Researcher: This site on the Xanthomonas arsenic resistance N-acetyltransferase ArsN2 mixes acidic, basic and greasy side chains across helix, strand and loop. A nanobody has to cover the greasy parts while giving any charge it buries a partner. We change only the binder, and number both chains sequentially.

Target: MDVVISLAQFDPQTEELLQSSGLPTSDLIAGHASRQFLAARRGGLLGTVAVEFHGEHGVLRSLCVAEGHRGDGLGRRLVREAERLAVQREVLALYLLTTTAQDVFAAMGYVQCDRGQVPPLVGASSQFERLCPSSAVCMSKRL

Starting nanobody: DVQLQASGGGSVQAGGSLRLSCVASQNIENFYHLGWYRQVPGSQRERVALIAPYMAVYAGSVEGRFTISRDNAKNSIYLQMNNLKPEDSAVYYCRARDDDSYWGQGTQVTVSS

Computed backbone of the complex, before any changes:
């Protein structure tokens, strides 16, 4: 039975998965026209990721793989599908903040960037302004 | 200035194949995205395929049937179109994008039932 990654909406299962992993959900409940979730499923939800679109740039956020399903490359698959979605929207670069996954993203071609020097719309996003701690590392990848 | 010359259009029966070519006047490695678009009279130009440094993306209506590719040595972009359908009939334009967009003049594809 294959894992399928497809477009998804933020829902209670996704919220529970993110909260169980300590990831911010407070700004996700109201919805946002420029945010798109992807879900990995094999029957049930195994993982999720979101892209927020800010002009020609995007923010990758809410990457999470369910406990018990980590280590199978599913996180990398979710990121690659998020990159595909971003390329479909002609996004030129993705930005993210991470406290714990810097090496994982570096292996996927992301490089550390100056958090204070991101594009203005990215810097004004909730992730960059208030939801992620100041200790989070900014990383980016040109698509 | 950048010039793009598209070719390879023509008439074909449904189920047939065509390969479109687009030659750039300068190094295509300098562009962020390269793509093929199509337009029928009275409609807006729609993206068919786009190739970025690490992946290609397709319109849902052509996925599995069309393949975009690039040959940096020939400064060329290609669109292989298989299993063509009458609804694929359009003028096809290539595009190269950096901070600006550059367009080819278009090549007509006509698919008959």
């Amino acid at each position: 039975m294959d894992v399928v990654i497809s477009l998804a909406q933020f829902d209670p299962q996704t919220e529970e998965l993110l909260q169980s992993s300590g990831l911010p959900t407070s700004d996700l409940i109201a919805g946002h026209a420029s945010r798109q979730f992807l879900a990995a499923r094999r029957g049930g939800l195994l993982g999720t990721v979101a892209v927020e679109f800010h002009g020609e740039h995007g923010v990758l956020r809410s990457l999470c793989v369910a406990e018990g399903h980590r280590g199978d490359g599913l996180g990398r698959r979710l990121v690659r599908e998020a990159e595909r979605l971003a390329v479909q929207r002609e996004v030129l670069a993705l930005y993210l903040l991470t406290t714990t996954a810097q090496d994982v993203f570096a292996a996927m071609g992301y490089v550390q960037c100056d958090r204070g020097q991101v594009p203005p719309l990215v810097g004004a996003s909730s992730q960059f302004e208030r939801l992620c701690p100041s200790s989070a590392v900014c990383m980016s990848k040109r698509l | 200035d950048v010039q793009l010359q598209a070719s390879g259009g023509g008439s074909v029966q449904a189920g047939g194949s065509l390969r479109l070519s687009c030659v750039a006047s300068q190094n295509i490695e300098n562009f962020y995205h390269l793509g093929w678009y199509r337009q029928v009279p009275g409609s807006q130009r729609e993206r068919v395929a786009l190739i970025a440094p690490y992946m290609a993306v397709y319109a849902g209506s052509v996925e599995g049937r069309f393949t975009i590719s690039r040959d940096n040595a020939k400064n060329s972009i290609y669109l292989q179109m298989n299993n063509l359908k009458p609804e694929d009939s359009a003028v096809y334009y290539c595009r190269a994008r950096d901070d600006d967009s550059y367009w080819g003049q278009g090549t007509q594809v006509t698919v008959s039932s």

Modeller: Every structure and outcome here is a computed prediction, with no assay behind it. Initially, the binder's Y37, R47, R95 and R97 make polar contacts with target E90, CDR2 lies along the helix bearing target V87, and CDR1 reaches target L92. The best design so far is the template for each step.

Researcher: Are P to I at position 53 and D to Y at position 98 likely to harm binding?

Modeller: No, likely beneficial, and both enter the template. In CDR2, P53 touches only target L143. Isoleucine adds R142 and a backbone hydrogen bond to L143, plausibly because it has the amide hydrogen proline lacks. Neither residue at 98 makes steady contact, though this step cannot apportion credit.

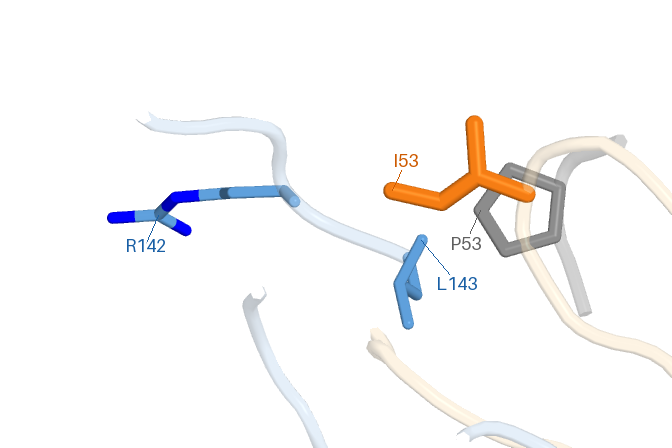
P to I at position 53 beside target R142 and L143, with the old side chain gray, the new orange and the target blue. In every panel, a dashed line is a polar contact in that particular model; the text follows the consensus of the predictions, so the two can differ.

Researcher: Suppose we swap in Y to E at position 32 and R to T at position 95. Is that an upgrade?

Modeller: No, a large predicted downgrade, with no reliable pose. In the template, Y32 lies against target L92 and hydrogen-bonds to R142, while R95 forms a salt bridge with E90. Acid beside leucine or the missing bridge could each be responsible.

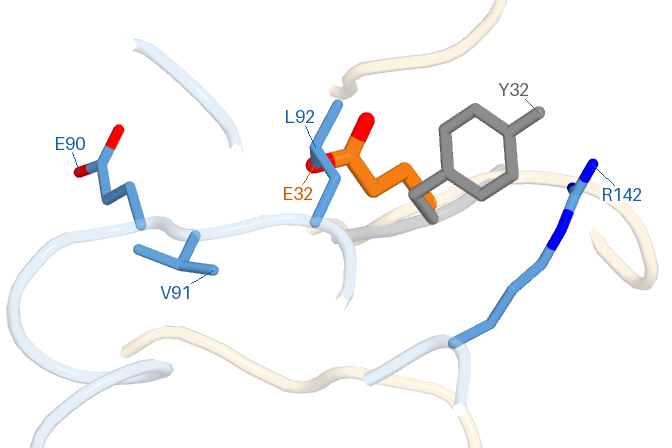
Y to E at position 32, overlaid on the template's pose, near target L92 and R142.

Researcher: Tell me if V to I at position 57 compromises binding.

Modeller: No, predicted binding is intact, and the template keeps valine. Both branched hydrocarbons rest on target V87 and Q88, so the extra carbon seems tolerated without adding anything.

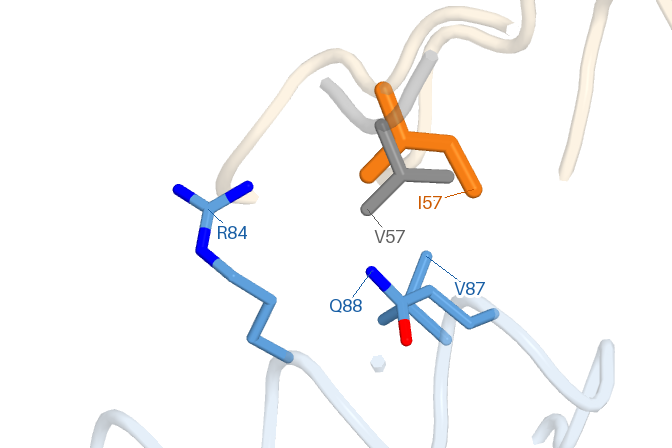
V to I at position 57, near target V87 and Q88.

Researcher: Could Y to P at position 32 cost the binder some grip?

Modeller: No, the modelled grip tightens, and proline joins the template. It keeps the nonpolar contact with target L92 but gives up R142, hydrogen bond included. The contacts don't explain the gain; perhaps proline stiffens CDR1 in a useful shape.

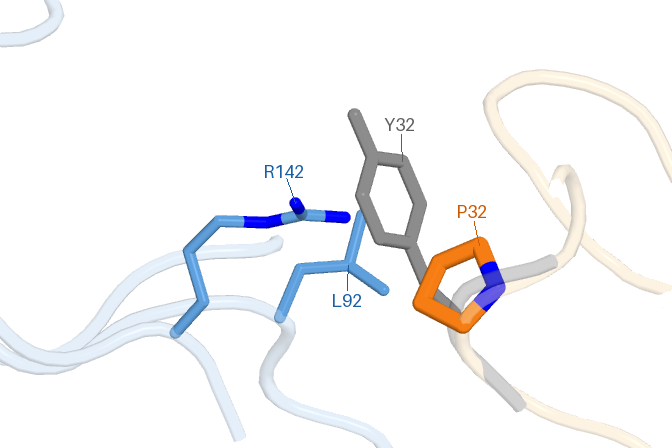
Y to P at position 32, near target L92 and R142.

Researcher: After P to E at position 32 and V to P at position 57, how well does it bind?

Modeller: Probably far less well, since no convincing pose emerges. Glutamate puts charge where proline meets target L92, and proline may distort the backbone facing V87 and Q88. Glutamate at 32 has never been tried alone, so its share is uncertain.

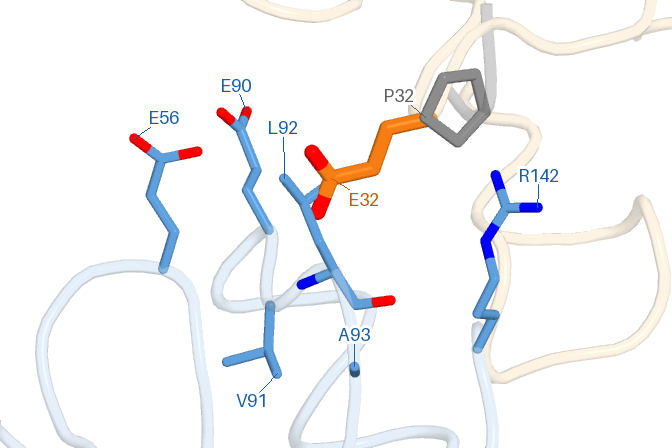
P to E at position 32, overlaid on the template's pose, near target E90, L92 and R142.

Researcher: How does Y to N at position 54, with Y to M at position 98, compare with the template in affinity?

Modeller: The predictions match closely, so the template stands. Y54 leans on target K141, whereas asparagine only grazes R80, K141 and R142. Y98 brushes target E56 and L92, and methionine finds no lasting contact. Neither ring appears essential.

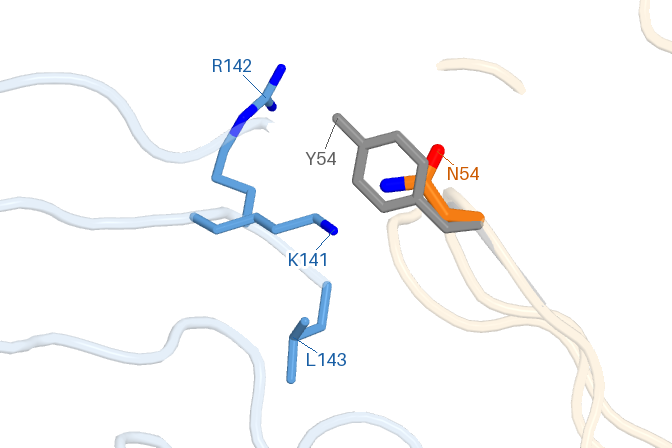
Y to N at position 54, near target K141 and R142.

Researcher: Is V to Q at position 57 likely to be harmful?

Modeller: Yes, likely very harmful, leaving no dependable pose. Valine and isoleucine both fit against target V87 and Q88, so this spot seems to want a compact, branched hydrocarbon. A flexible amide may shed water there without finding a partner.

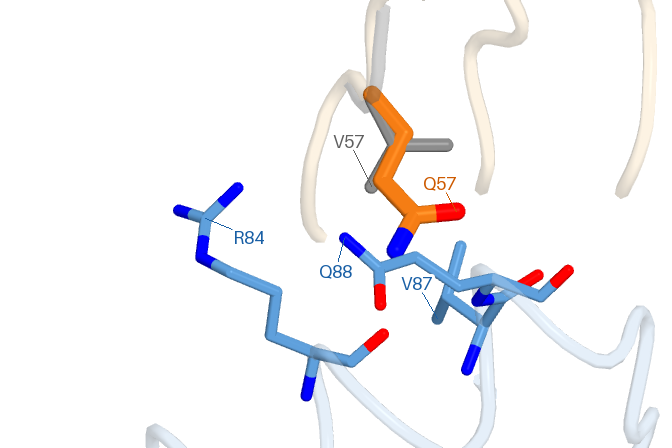
V to Q at position 57, overlaid on the template's pose, near target V87 and Q88.

Researcher: Would H to R at position 33 be an upgrade?

Modeller: No, a predicted downgrade. H33 sits against target E90 and L92 and hydrogen-bonds to the L143 backbone. Arginine keeps the latter two and adds the V91 backbone, but loses E90. The binder's L50 also leaves E90, and R97 loses both L92 and its bond to the E90 backbone. The longer side chain apparently unsettles its neighbours.

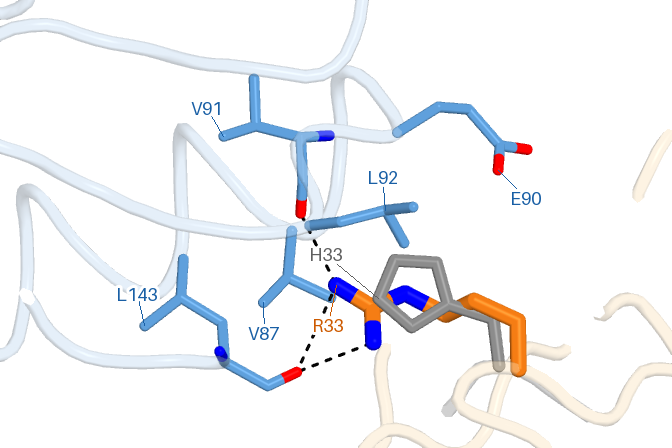
H to R at position 33, among target E90, V91, L92 and L143.

Researcher: Tell me if R to Q at position 95 compromises binding.

Modeller: Yes, predicted binding is severely compromised, with no settled pose. Glutamine is shorter and neutral, and cannot replace this CDR3 salt bridge to target E90. As the only change, it suggests the bridge is crucial, consistent with the earlier threonine variant.

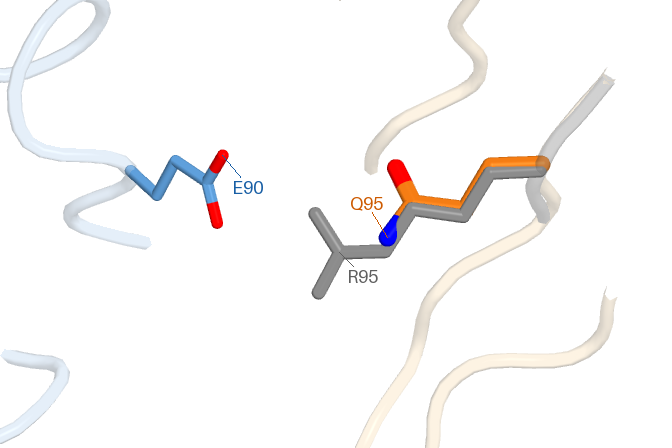
R to Q at position 95, overlaid on the template's pose, near target E90.

Researcher: Could M to D at position 55 and R to M at position 97 cost some grip?

Modeller: Yes, the modelled grip loosens sharply and the pose becomes uncertain. M55 spreads over target E83, R84 and V87, where aspartate would bring acid near acid. R97 pairs with target E56, hydrogen-bonds to the E90 backbone and covers L92; methionine could manage only the last. Either loss might suffice.

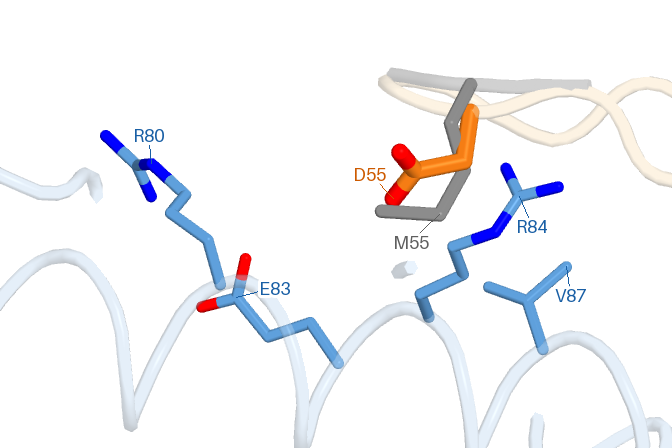
M to D at position 55, near target E83, R84 and V87.

Researcher: After L to R at position 50, how well does it bind?

Modeller: Probably far less well, with no trustworthy pose. L50 rests against target E90, so arginine might seem complementary. But the binder's R47 and R95 already pair with that acid, and another long cation may crowd and repel them.

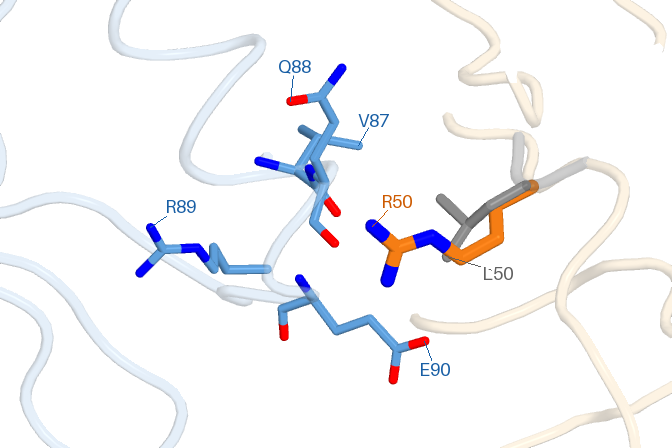
L to R at position 50, overlaid on the template's pose, near target V87 and E90.

Researcher: How does H to Q at position 33, with I to P at position 53, compare in affinity?

Modeller: It falls far short of the template in prediction. Like arginine, glutamine bonds to the backbone of target V91 and L143 and touches L92, but loses E90. Proline gives up target R142 and the backbone bond to L143, and the binder's P32 slips off L92. Both changes plausibly contribute.

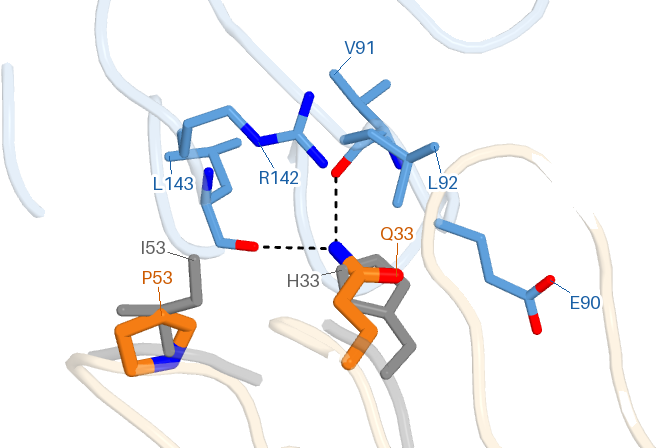
H to Q at position 33 and I to P at position 53, near target E90, L92, R142 and L143.

Researcher: Are R to H at position 97 and Y to D at position 98 likely to be harmful?

Modeller: Yes, likely very harmful, and no clear pose forms. Histidine is short and mostly neutral, a poor substitute for arginine's salt bridge to target E56. The starting design docks with aspartate at 98, which makes 97 the likelier cause, though unproven.

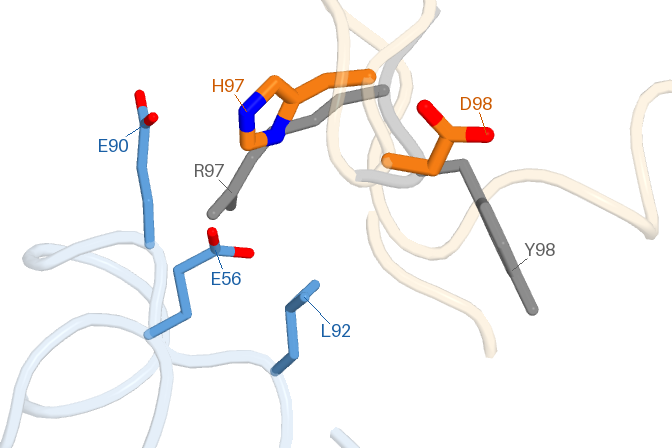
R to H at position 97 and Y to D at position 98, overlaid on the template's pose, near target E56, E90 and L92.

Researcher: Suppose we swap in Y to S at position 98 and D to Y at position 99. An upgrade?

Modeller: Yes, a predicted upgrade, and both go into the template. D99 holds a negative charge close to target E56. Tyrosine removes that, lies against E56, H57 and L92, and hydrogen-bonds to H57. Serine merely skims L92, much as Y98 does. The contacts point to 99, but the changes come together.

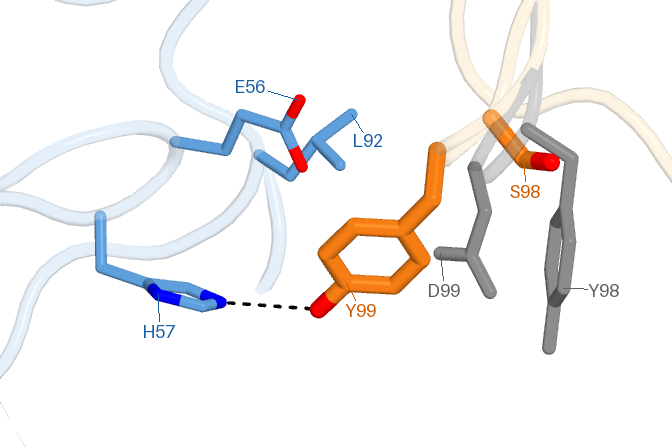
Y to S at position 98 and D to Y at position 99, near target E56, H57 and L92.

Researcher: Tell me if A to P at position 52 and S to G at position 98 compromise binding.

Modeller: Yes, heavily, in a prediction that yields no firm pose. A52 nestles against target V87, where proline may crowd the contact or bend CDR2. Serine has little contact to lose, though glycine could loosen CDR3.

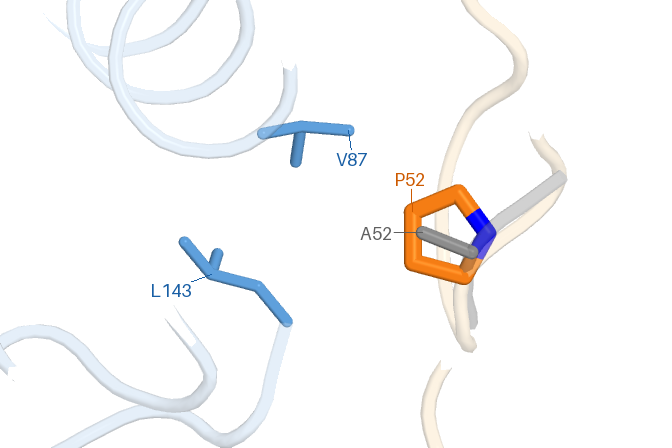
A to P at position 52, near target V87 and L143.

Researcher: Could I to M at position 53 and R to Y at position 97 cost some grip?

Modeller: Yes, the expected grip is far looser, with no credible pose. Methionine replaces the branched side chain against target R142 and L143, and tyrosine cannot form a salt bridge with E56. Every variant lacking R97 fares badly, though each carries another change.

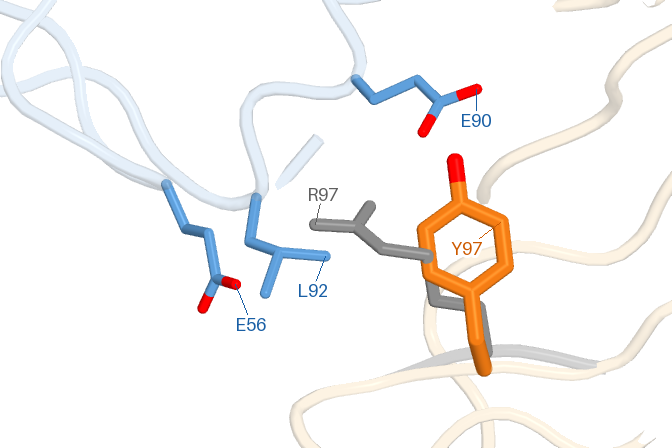
R to Y at position 97, overlaid on the template's pose, near target E56, E90 and L92.

Researcher: After A to V at position 52 and Y to F at position 54, how well does it bind?

Modeller: Probably far less well; the binder finds no consistent placement. Phenylalanine keeps the ring that meets target K141, and even asparagine seems tolerated there. I therefore suspect valine is too bulky for alanine's place against target V87.

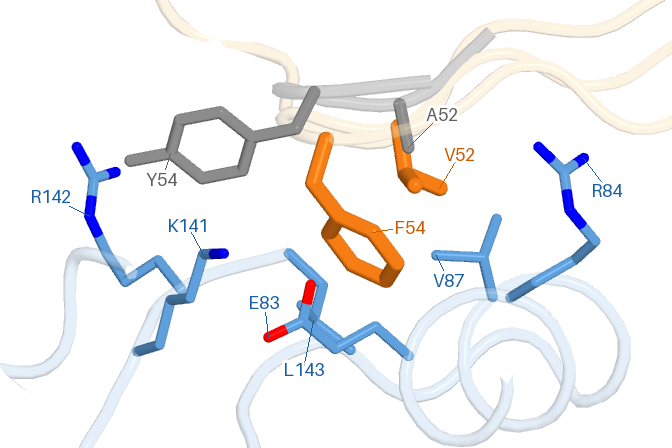
A to V at position 52 and Y to F at position 54, overlaid on the template's pose, near target V87 and K141.

Researcher: How does I to Q at position 53, with M to R at position 55, compare in affinity?

Modeller: Its predicted affinity falls far short of the template's, without a well-defined pose. Glutamine puts a polar group against target L143. Arginine could pair with target E83, but also brings charge beside R84 and V87. Both replace nonpolar contacts, and their effects cannot be separated.

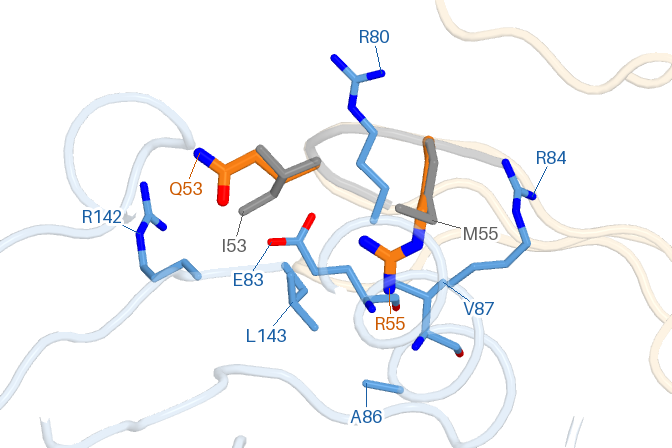
I to Q at position 53 and M to R at position 55, overlaid on the template's pose, near target E83, R84, V87 and L143.

Researcher: Which design is best overall?

Modeller: The template carrying P32, I53, S98 and Y99. It has a confidently modelled interface and is predicted to bind far better than the start.

Final nanobody: DVQLQASGGGSVQAGGSLRLSCVASQNIENFPHLGWYRQVPGSQRERVALIAIYMAVYAGSVEGRFTISRDNAKNSIYLQMNNLKPEDSAVYYCRARSYDSYWGQGTQVTVSS

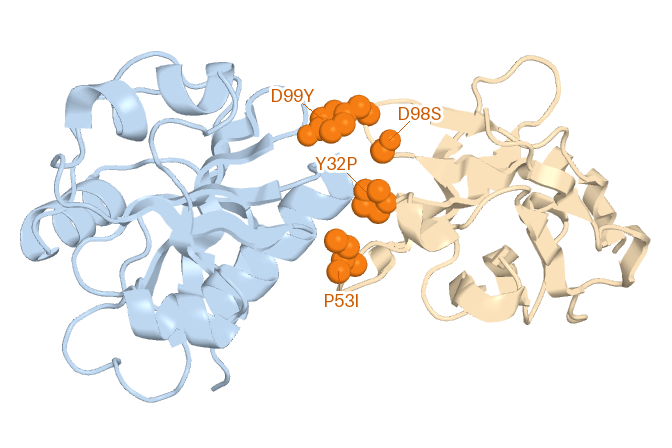
The whole final complex, target pale blue and binder pale orange, with side chains that differ from the start as orange spheres.

Researcher: What does this target want from a binder?

Modeller: The predictions favor keeping the cluster around target E90: the binder's R95, H33 and L50, plus framework Y37 and R47, which no step varies. They favor arginine at 97 and tyrosine at 99 near target E56, and proline at 32 against L92. In CDR2, they favor small alanine at 52, methionine at 55 and valine or isoleucine at 57 over target V87, with isoleucine at 53 against L143. Positions 54 and 98 look more forgiving.

They disfavor neutralizing R95, adding arginine at 33 or 50, and putting glutamine at 57. On the weaker evidence of paired changes, they also disfavor losing R97, bulk at 52, charge at 55 and acid at 32 or 99.